A tyrosine on one of the target's helices marks this binding site, lying between a small nonpolar patch and a rim of charged side chains. The target is a PilZ domain-containing protein from Spirochaetaceae, possibly a single domain of it, and the binder is a helical miniprotein of 69 residues. All structures and effects on binding described here are computed, not measured, and may be mistaken.

Target sequence: MTVMLVSESAELRPYIQESLSHRDTDVICYDNPIKAMDNLEEIEPQIVLFSATDYPRHWKPFIAYLRNTFSRRETVFILTVNNSFDDAEAEKAEYLQVNAIITEALSNEETAQRLRGIVTRYYQSLDVRSAARYMPSRDDSIRCIFTNPYTFRLVCCEIIDISSGGLLARPILPEETSRIDTYAIITAASLLLGAQIASIKMKVVRVSDSIAFEYVDMPLDTEQMISSYLSERMPPLS

Starting binder sequence: SLEELKQEIMDILLDGLLKDPVSKQKKKKTIKQMVRIIDKYDDAEEILEDLKEAVKDAPLSKATFKKHF

Backbone model:
């Protein structure tokens, strides 16, 4: 993941890297918004952190330029502001498709948690939009096992298809799915993804000869594990 | 102040450009040109004198502003 920092304060770089340490992150710093703008197409950053405090005249043309190249979904633009940033400016930021506004110093732990939250929501949004389904081949070592919340028996399932948002499972022994119906919560499921095992929580969306699940309350590292498995086996979407 | 004037001019020009039905590539080039032109002014009086010349014969418009900047 590449982060472009446009700020007079290059000393913020280690705080950004620590805040996003859960991901492989490269932070590229610019103290000149014109140079940063010139390098957008070459760098193709996933995240732009831009100081409106340091560059009050340049942030609007910068985001306008960015949006003629990269959409709000392709590049996350985060504006850092001070207390003089009023509602009219905030309305303009929304119109120009700024993704988020942070009103506190990036060195603050509360601000670091907000930055992680923004990045997490961005990647969760990508997973939902890219709900392309992967149908496992015979060469995949992939399986789902869960405890039936009504009978407390283990239900072993073949996976018919899997996405970043959910999976479709066929129980090997259909009688073990007794009383499972739409909206049931599976709090303890194990998803085998090749050499890795993920513990997941799921909600039943549909029941027929197979059971459709969506993931719920999933930790970021588990989401990344599923997304990495899928990206290795699926061509990128355009 | 100079900075306030530059910001107002930038906002007016950018708003007009984003509504203009020109290609994305032309918008990108024009945005860079506007930033570079406005950045090079060192004096609010220079901007005000250029605006006075631009409105001598007509009200200031985005087309008139582009011609003089």
């Amino acid at each position: 993941m590449t982060v472009m920092l446009v700020s007079e304060s290059a000393e913020l770089r280690p705080y950004i890297q620590e805040s996003l340490s859960h991901r492989d992150t490269d932070v590229i710093c610019y103290d000149n918004p014109i140079k940063a703008m010139d390098n957008l197409e070459e760098i193709e950053p996933q995240i732009v952190l831009f100081s409106a405090t340091d560059y009050p005249r340049h942030w609007k043309p910068f985001i306008a330029y960015l949006r003629n190249t990269f959409s709000r979904r392709e590049t996350v633009f985060i504006l850092t502001v001070n207390n003089s940033f009023d509602d009219a400016e905030a309305e303009k930021a929304e119109y120009l498709q700024v993704n988020a506004i942070i009103t506190e110093a990036l060195s603050n732990e509360e601000t670091a948690q907000r930055l992680r939250g923004i990045v997490t929501r961005y990647y969760q949004s990508l997973d939902v939009r890219s709900a392309a389904r992967y149908m496992p081949s015979r060469d995949d070592s992939i399986r789902c096992i869960f405890t039936n919340p009504y009978t407390f028996r283990l239900v072993c399932c073949e996976i018919i298809d899997i996405s970043s948002g959910g999976l479709l499972a066929r129980p090997i022994l259909p009688e073990e799915t007794s009383r499972i119906d739409t909206y049931a919560i599976i709090t303890a499921a194990s998803l085998l993804l090749g050499a890795q095992i993920a513990s997941i929580k799921m909600k039943v969306v549909r029941v027929s000869d197979s059971i459709a699940f969506e993931y719920v309350d999933m930790p970021l590292d588990t989401e990344q594990m599923i997304s990495s498995y899928l990206s290795e086996r699926m061509p990128p979407l355009s | 102040s100079l900075e306030e004037l530059k910001q107002e001019i930038m906002d007016i020009l950018l708003d007009g450009l984003l509504k203009d039905p020109v290609s994305k590539q032309k918008k990108k080039k024009t945005i860079k040109q506007m930033v570079r032109i406005i950045d090079k002014y060192d004096d609010a009086e220079e901007i005000l004198e250029d605006l006075k010349e631009a409105v001598k014969d007509a009200p200031l418009s985005k087309a008139t502003f582009k011609k003089h900047f």

The tyrosine is the target's Y65, and the patch beside it consists of P61 and A64. In the starting model, the binder's first helix covers this patch with M10, L14 and L18, and its second helix adds I31 and V35. Around them, charged binder residues pair with the target's D38, E41, R57 and K60. Each variant is built on the running best, initially the starting design, and compared with it. Substituted positions always belong to the binder.

The first variant changes K to R at position 24, I to A at position 31 and R to Y at position 36, all in the second helix. K24 rests against the target's N68, I31 sits on its P61, A64 and Y65, and R36 lies along its I34 while forming a salt bridge with its D38. The variant underperforms by a large margin in silico and is set aside. It yields no reliable bound structure, so new contacts cannot be read. Alanine would leave a hollow over the nonpolar patch and tyrosine would give up a charge pair, but the three effects cannot be separated.

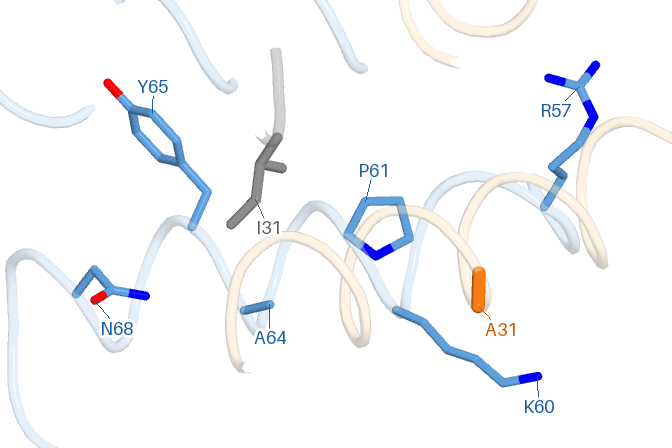
I to A at position 31 near target P61, A64 and Y65, with the variant laid onto the earlier pose; the old side chain is gray, the new one orange and the target's residues blue. Each close-up shows one of several predicted models, with close polar atoms joined by dashes; a bond that most other predictions lack is treated as absent in the text.

Next comes L to I at position 14, where the first helix meets the target's K60, P61 and A64. Predicted affinity is lower, and leucine stays. Isoleucine still touches P61 and A64 but no longer reaches K60, and the binder's L18 also loses its contact with A64. The two side chains are isomers, so shape is the likely issue: isoleucine branches closer to the backbone and may change how this helix sits on the target.

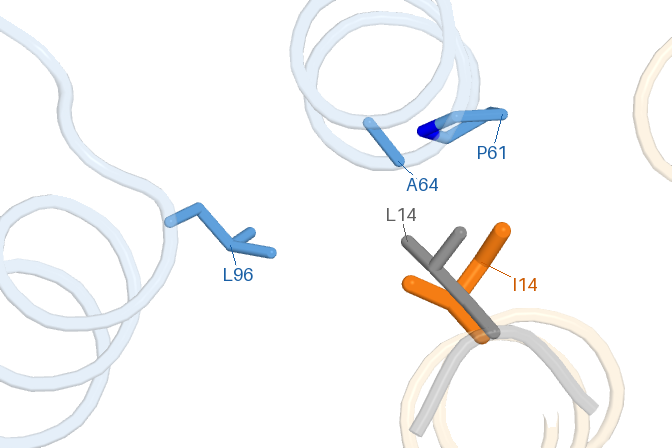
L to I at position 14 with target P61, A64 and L96, the old binder laid onto the new pose.

In the second helix, a variant changes K to R at position 28. The lysine lies against the target's Y65 and N68, forms a salt bridge with E41 and hydrogen-bonds to T69. The two designs are about level by the score, and the running best is unchanged. Arginine retains the packing on Y65 and N68 and bonds to the backbone of N68, while the links to E41 and T69 disappear. One long, positive side chain can apparently stand in for another here, even with different polar partners.

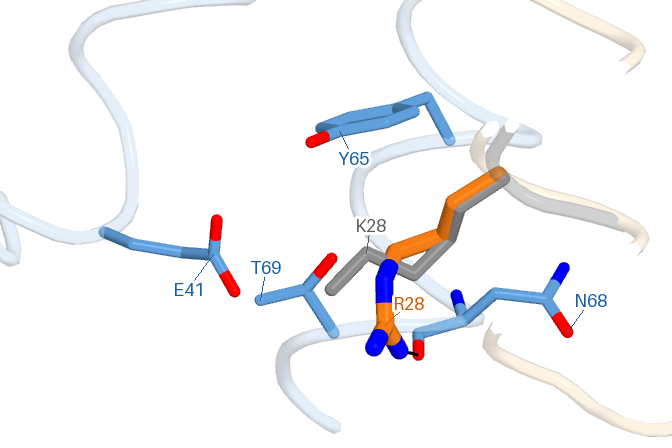
K to R at position 28 with target E41, Y65, N68 and T69.

The following substitution is L to V at position 18, a first-helix residue in contact with the target's A64. The result is a predicted loss, so it is not kept. Valine only grazes the target's A64, Y95 and L96. Being a carbon shorter, it probably cannot span the distance to the small methyl group of A64.

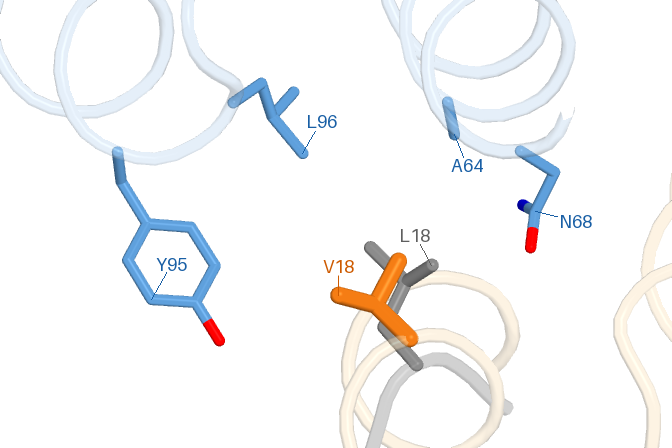
L to V at position 18 with target A64, N68, Y95 and L96.

Another variant combines K to R at position 6, D to E at position 11 and K to Y at position 24. K6 lies against the target's R57 despite their shared positive charge. D11 packs and pairs with the target's K60, close to its acidic E89, and K24 touches its N68. This combination is far inferior by the score and is dropped. R6 behaves much like the lysine, E11 keeps the aspartate's contacts and adds a salt bridge to the target's K92, and Y24 only brushes N68. These modest differences do not explain so large a decline, and no single substitution can be blamed. An extra salt bridge in a model evidently does not guarantee a better outcome.

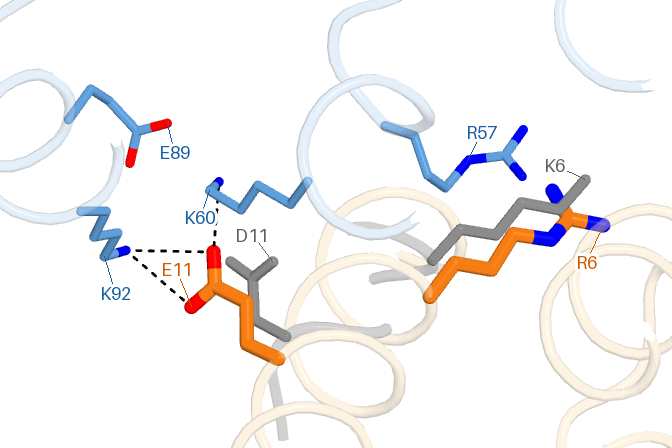
D to E at position 11 and K to R at position 6 with target R57, K60, E89 and K92.

D to N at position 15 is then tested together with I to H at position 31 and K to R at position 32. D15 has no persistent contact with the target, whereas I31 covers the nonpolar patch. K32 runs along the target's M37, D38 and Y65, making a salt bridge with D38 and a hydrogen bond with Y65. Predicted affinity is much lower, and the starting design remains the running best. The complex cannot be modelled with confidence. A polar histidine ring plausibly fits the patch poorly, which would agree with the earlier variant that removed I31, although other substitutions accompany it both times.

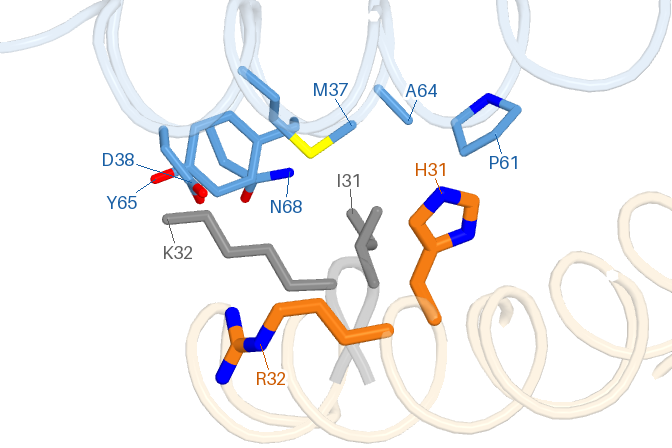
I to H at position 31 and K to R at position 32 near target M37, D38, P61, A64, Y65 and N68, with the variant laid onto the earlier pose.

Toward the end of the second helix, a variant changes D to P at position 39. The aspartate holds a loop of the target through a salt bridge with R57 and also hydrogen-bonds to the neighboring H58. A large predicted loss follows, and the substitution is discarded. No dependable binding arrangement emerges. Proline can make neither polar interaction, and because it lacks a backbone amide hydrogen it may also distort the helix.

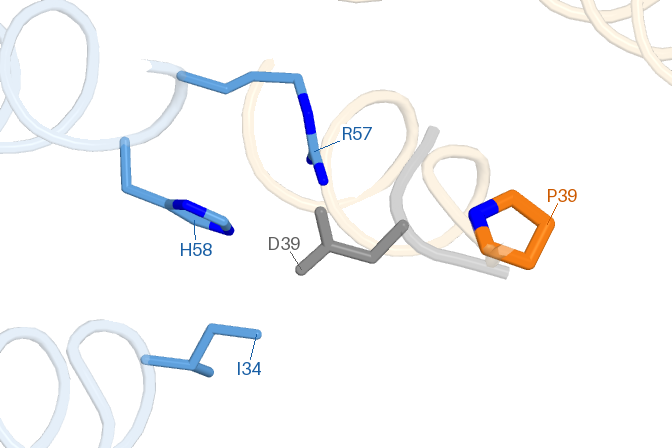
D to P at position 39 near target I34, R57 and H58, with the variant laid onto the earlier pose.

The next variant has K to F at position 28, replacing the lysine that contacts the target's E41, Y65, N68 and T69. In silico it underperforms heavily, so lysine is retained. Phenylalanine packs against Y65, N68 and T69, and the binder's Q7 comes into contact with the target's R57, but the ring forms no salt bridge or hydrogen bond. This partly polar spot seems to need a flexible side chain with a polar tip, which packing alone does not replace.

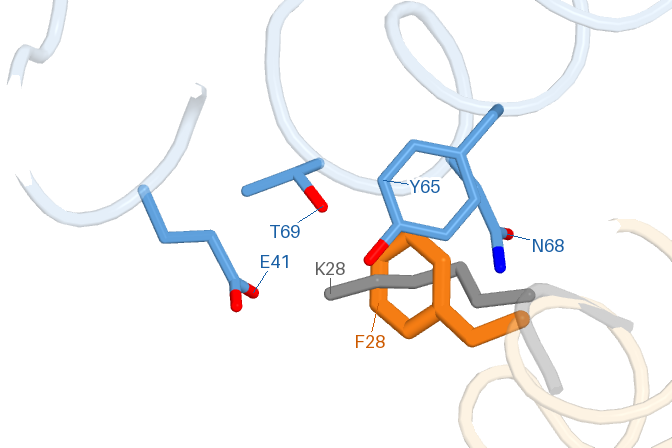
K to F at position 28 with target E41, Y65, N68 and T69.

G to A at position 16, K to Q at position 26 and A to P at position 44 are introduced together, one in each of the first three helices. None of the original residues is in steady contact with the target. The variant outperforms the starting design in silico and becomes the running best, carrying all three substitutions forward. The new residues also stay clear of the target, so any explanation is indirect. Alanine favors a helix more than glycine does, glutamine thins out a cluster of lysines, and proline can suit the beginning of a helix. Any of these might steady the binder's fold, but their individual shares are unknown.

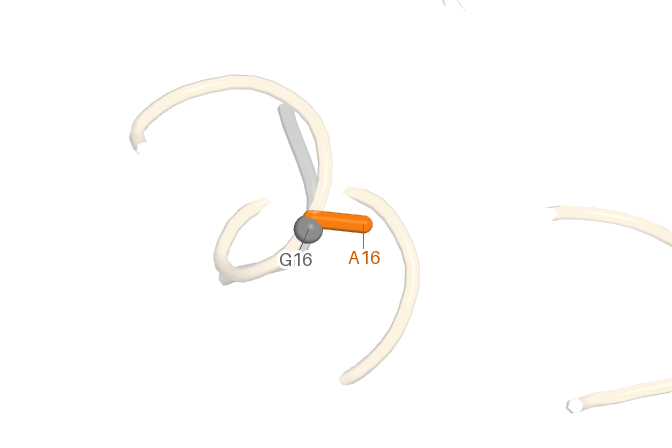
G to A at position 16, with no target residue near enough to be drawn.

At the binder's amino terminus, a variant changes S to G at position 1, a loop residue with no lasting target contact. Predicted affinity is essentially unchanged, and serine stays. Glycine makes no steady contact either, as might be expected at a chain end outside the interface.

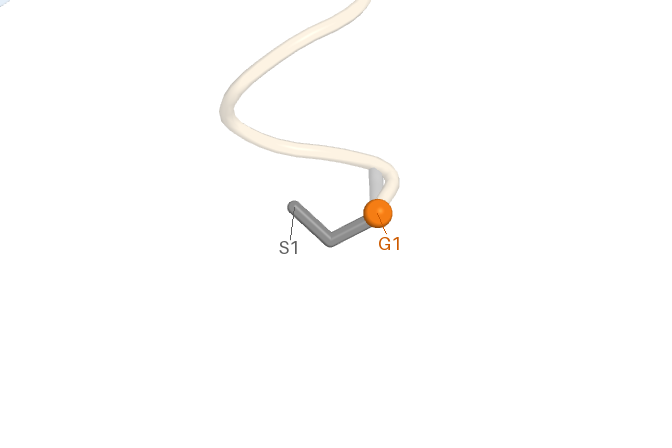
S to G at position 1, with no target residue within drawing range.

K to R at position 28 is now tried on the updated running best, where lysine still engages the target's E41, Y65, N68 and T69. There is neither a clear predicted gain nor a loss, and the substitution is not adopted. This time arginine keeps the salt bridge with E41, packs on Y65, N68 and T69, and again bonds to the backbone of N68. Since arginine matches lysine both with and without the E41 pairing, that bridge alone is unlikely to decide the outcome.

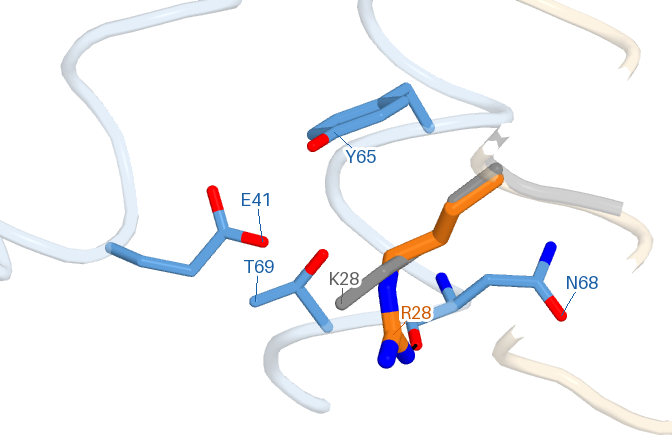
K to R at position 28 in the updated binder, with target E41, Y65, N68 and T69.

The same lysine, with its salt bridge to the target's E41 and its contacts along Y65, N68 and T69, is next changed from K to D at position 28. The variant is inferior by the score and is not carried on. Aspartate touches Y65 and hydrogen-bonds to N68, but puts a negative charge near E41. Nearby, the binder's K24 gains a contact with the target's T69, while its K27 loses one with N68. Repulsion and shorter reach probably both contribute. The decline is milder than with phenylalanine, perhaps because some hydrogen bonding survives, though the two were tested on different backgrounds.

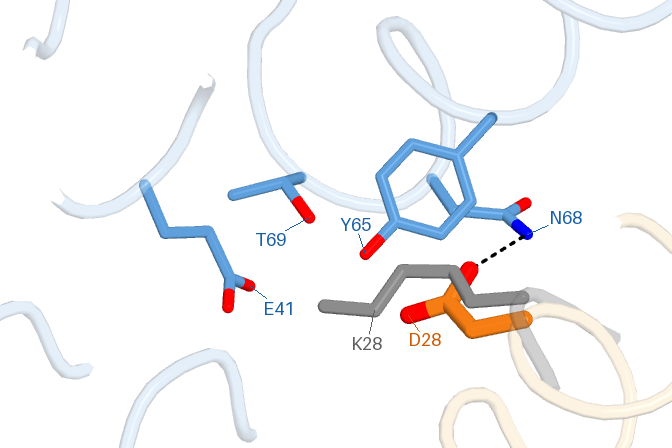
K to D at position 28 with target E41, Y65, N68 and T69.

A further second-helix substitution is T to I at position 30, where threonine does not steadily touch the target. Predicted affinity is higher, and this variant takes over as the running best. Isoleucine makes no regular target contact either, so the interface does not account for the gain. Its greater hydrophobicity and better helix propensity may help support the segment that presents the binder's K28, I31 and K32.

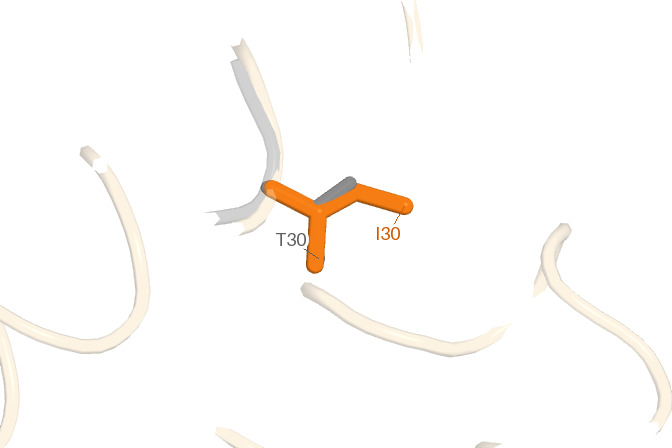
T to I at position 30, with no target residue close enough to show.

The next substitution is D to Y at position 39. In the running best, this aspartate pairs with the target's R57 and both packs against and hydrogen-bonds to H58. The variant underperforms in silico, leaving aspartate in place. Tyrosine lies against R57 and H58 and bonds to the backbone of R57, but the salt bridge is gone, and the binder's K6 and I38 both lose touch with R57. Together with the proline result, this suggests that a compact, negative side chain suits the spot and may help position the arginine for its other partners.

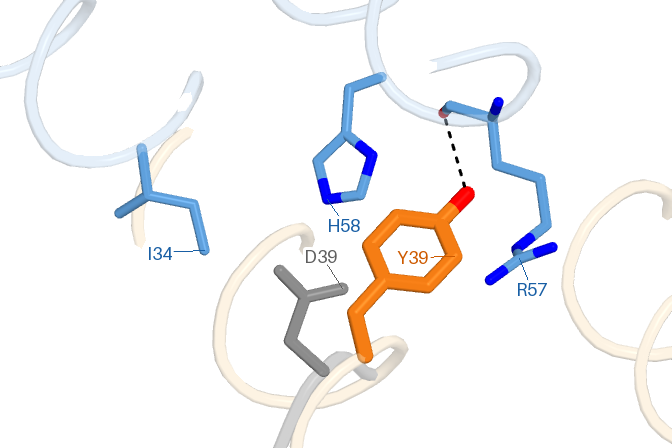
D to Y at position 39 with target I34, R57 and H58.

Another variant brings together E to Q at position 3, K to L at position 27 and R to M at position 36. E3 forms a salt bridge with the target's R57, K27 only skims its N68, and R36 lies on its I34 and pairs with its D38. The predicted loss is large, and none of the three is kept. The modelled pose is too uncertain to give contacts. Removing charge pairs at two separate parts of the rim is a plausible cause, but the contribution of each substitution is unresolved.

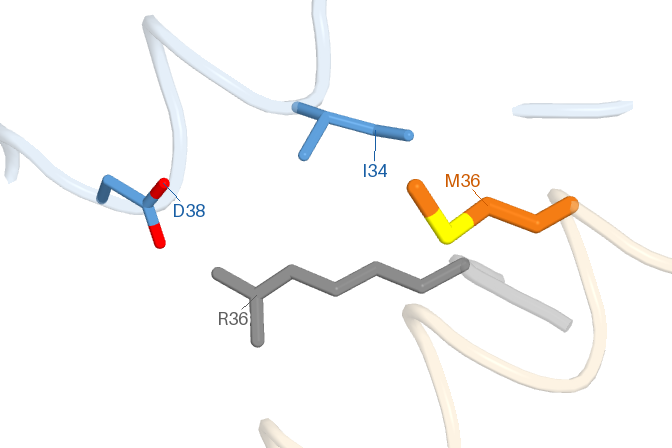
R to M at position 36 with target I34 and D38.

Q to A at position 33 alters a second-helix residue that has no stable contact with the target. By the score, the variant is inferior, and glutamine stays. Alanine has no steady target contact either, so the contacts offer no explanation. Glutamine may take part in interactions within the binder that a methyl group cannot supply.

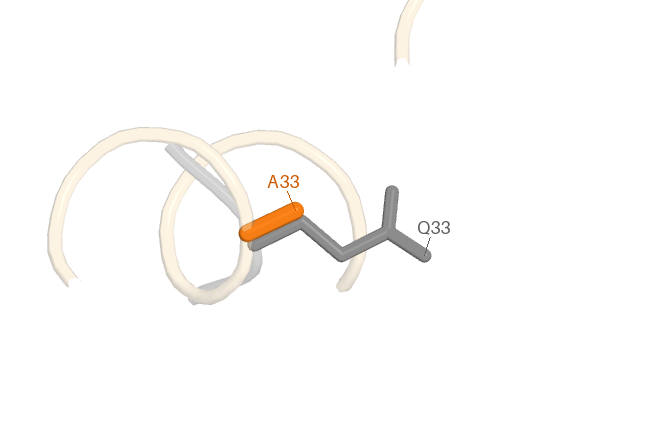
Q to A at position 33, with no target residue near enough to appear.

The best design overall is therefore the one carrying G to A at position 16, K to Q at position 26, T to I at position 30 and A to P at position 44. It is far superior to the starting design by the score, and its interface is predicted with confidence, although none of these residues steadily touches the target.

Final binder sequence: SLEELKQEIMDILLDALLKDPVSKQQKKKIIKQMVRIIDKYDDPEEILEDLKEAVKDAPLSKATFKKHF

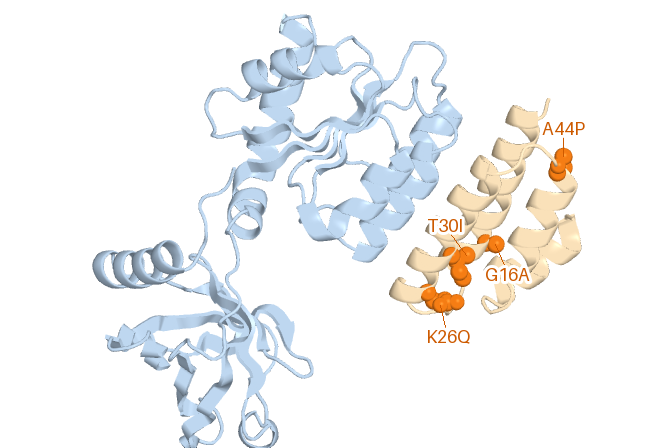
The whole final complex, with the target in pale blue, the binder in pale orange and the side chains that differ from the start as orange spheres.

For this target, the predictions favor a nonpolar center of well-fitted aliphatic side chains over P61, A64 and Y65. Leucine is preferred to isoleucine at binder position 14 and to valine at position 18. M10, I31 and V35 complete the modelled center, though I31 is changed only in combinations and the other two are untested.

At the rim, the predictions favor complementary charge: lysine or arginine at binder position 28, near the target's E41, Y65 and N68, and aspartate at position 39, against its R57 and H58. The models also pair the binder's K32 and R36 with D38, its E3 with R57 and its D11 with K60, without isolating the value of each. They disfavor shorter or differently branched residues in the center, phenylalanine or aspartate at position 28, and proline or tyrosine at position 39. The predicted gains come from keeping these contacts and adjusting residues outside the interface, where each change still needs checking, as position 33 shows.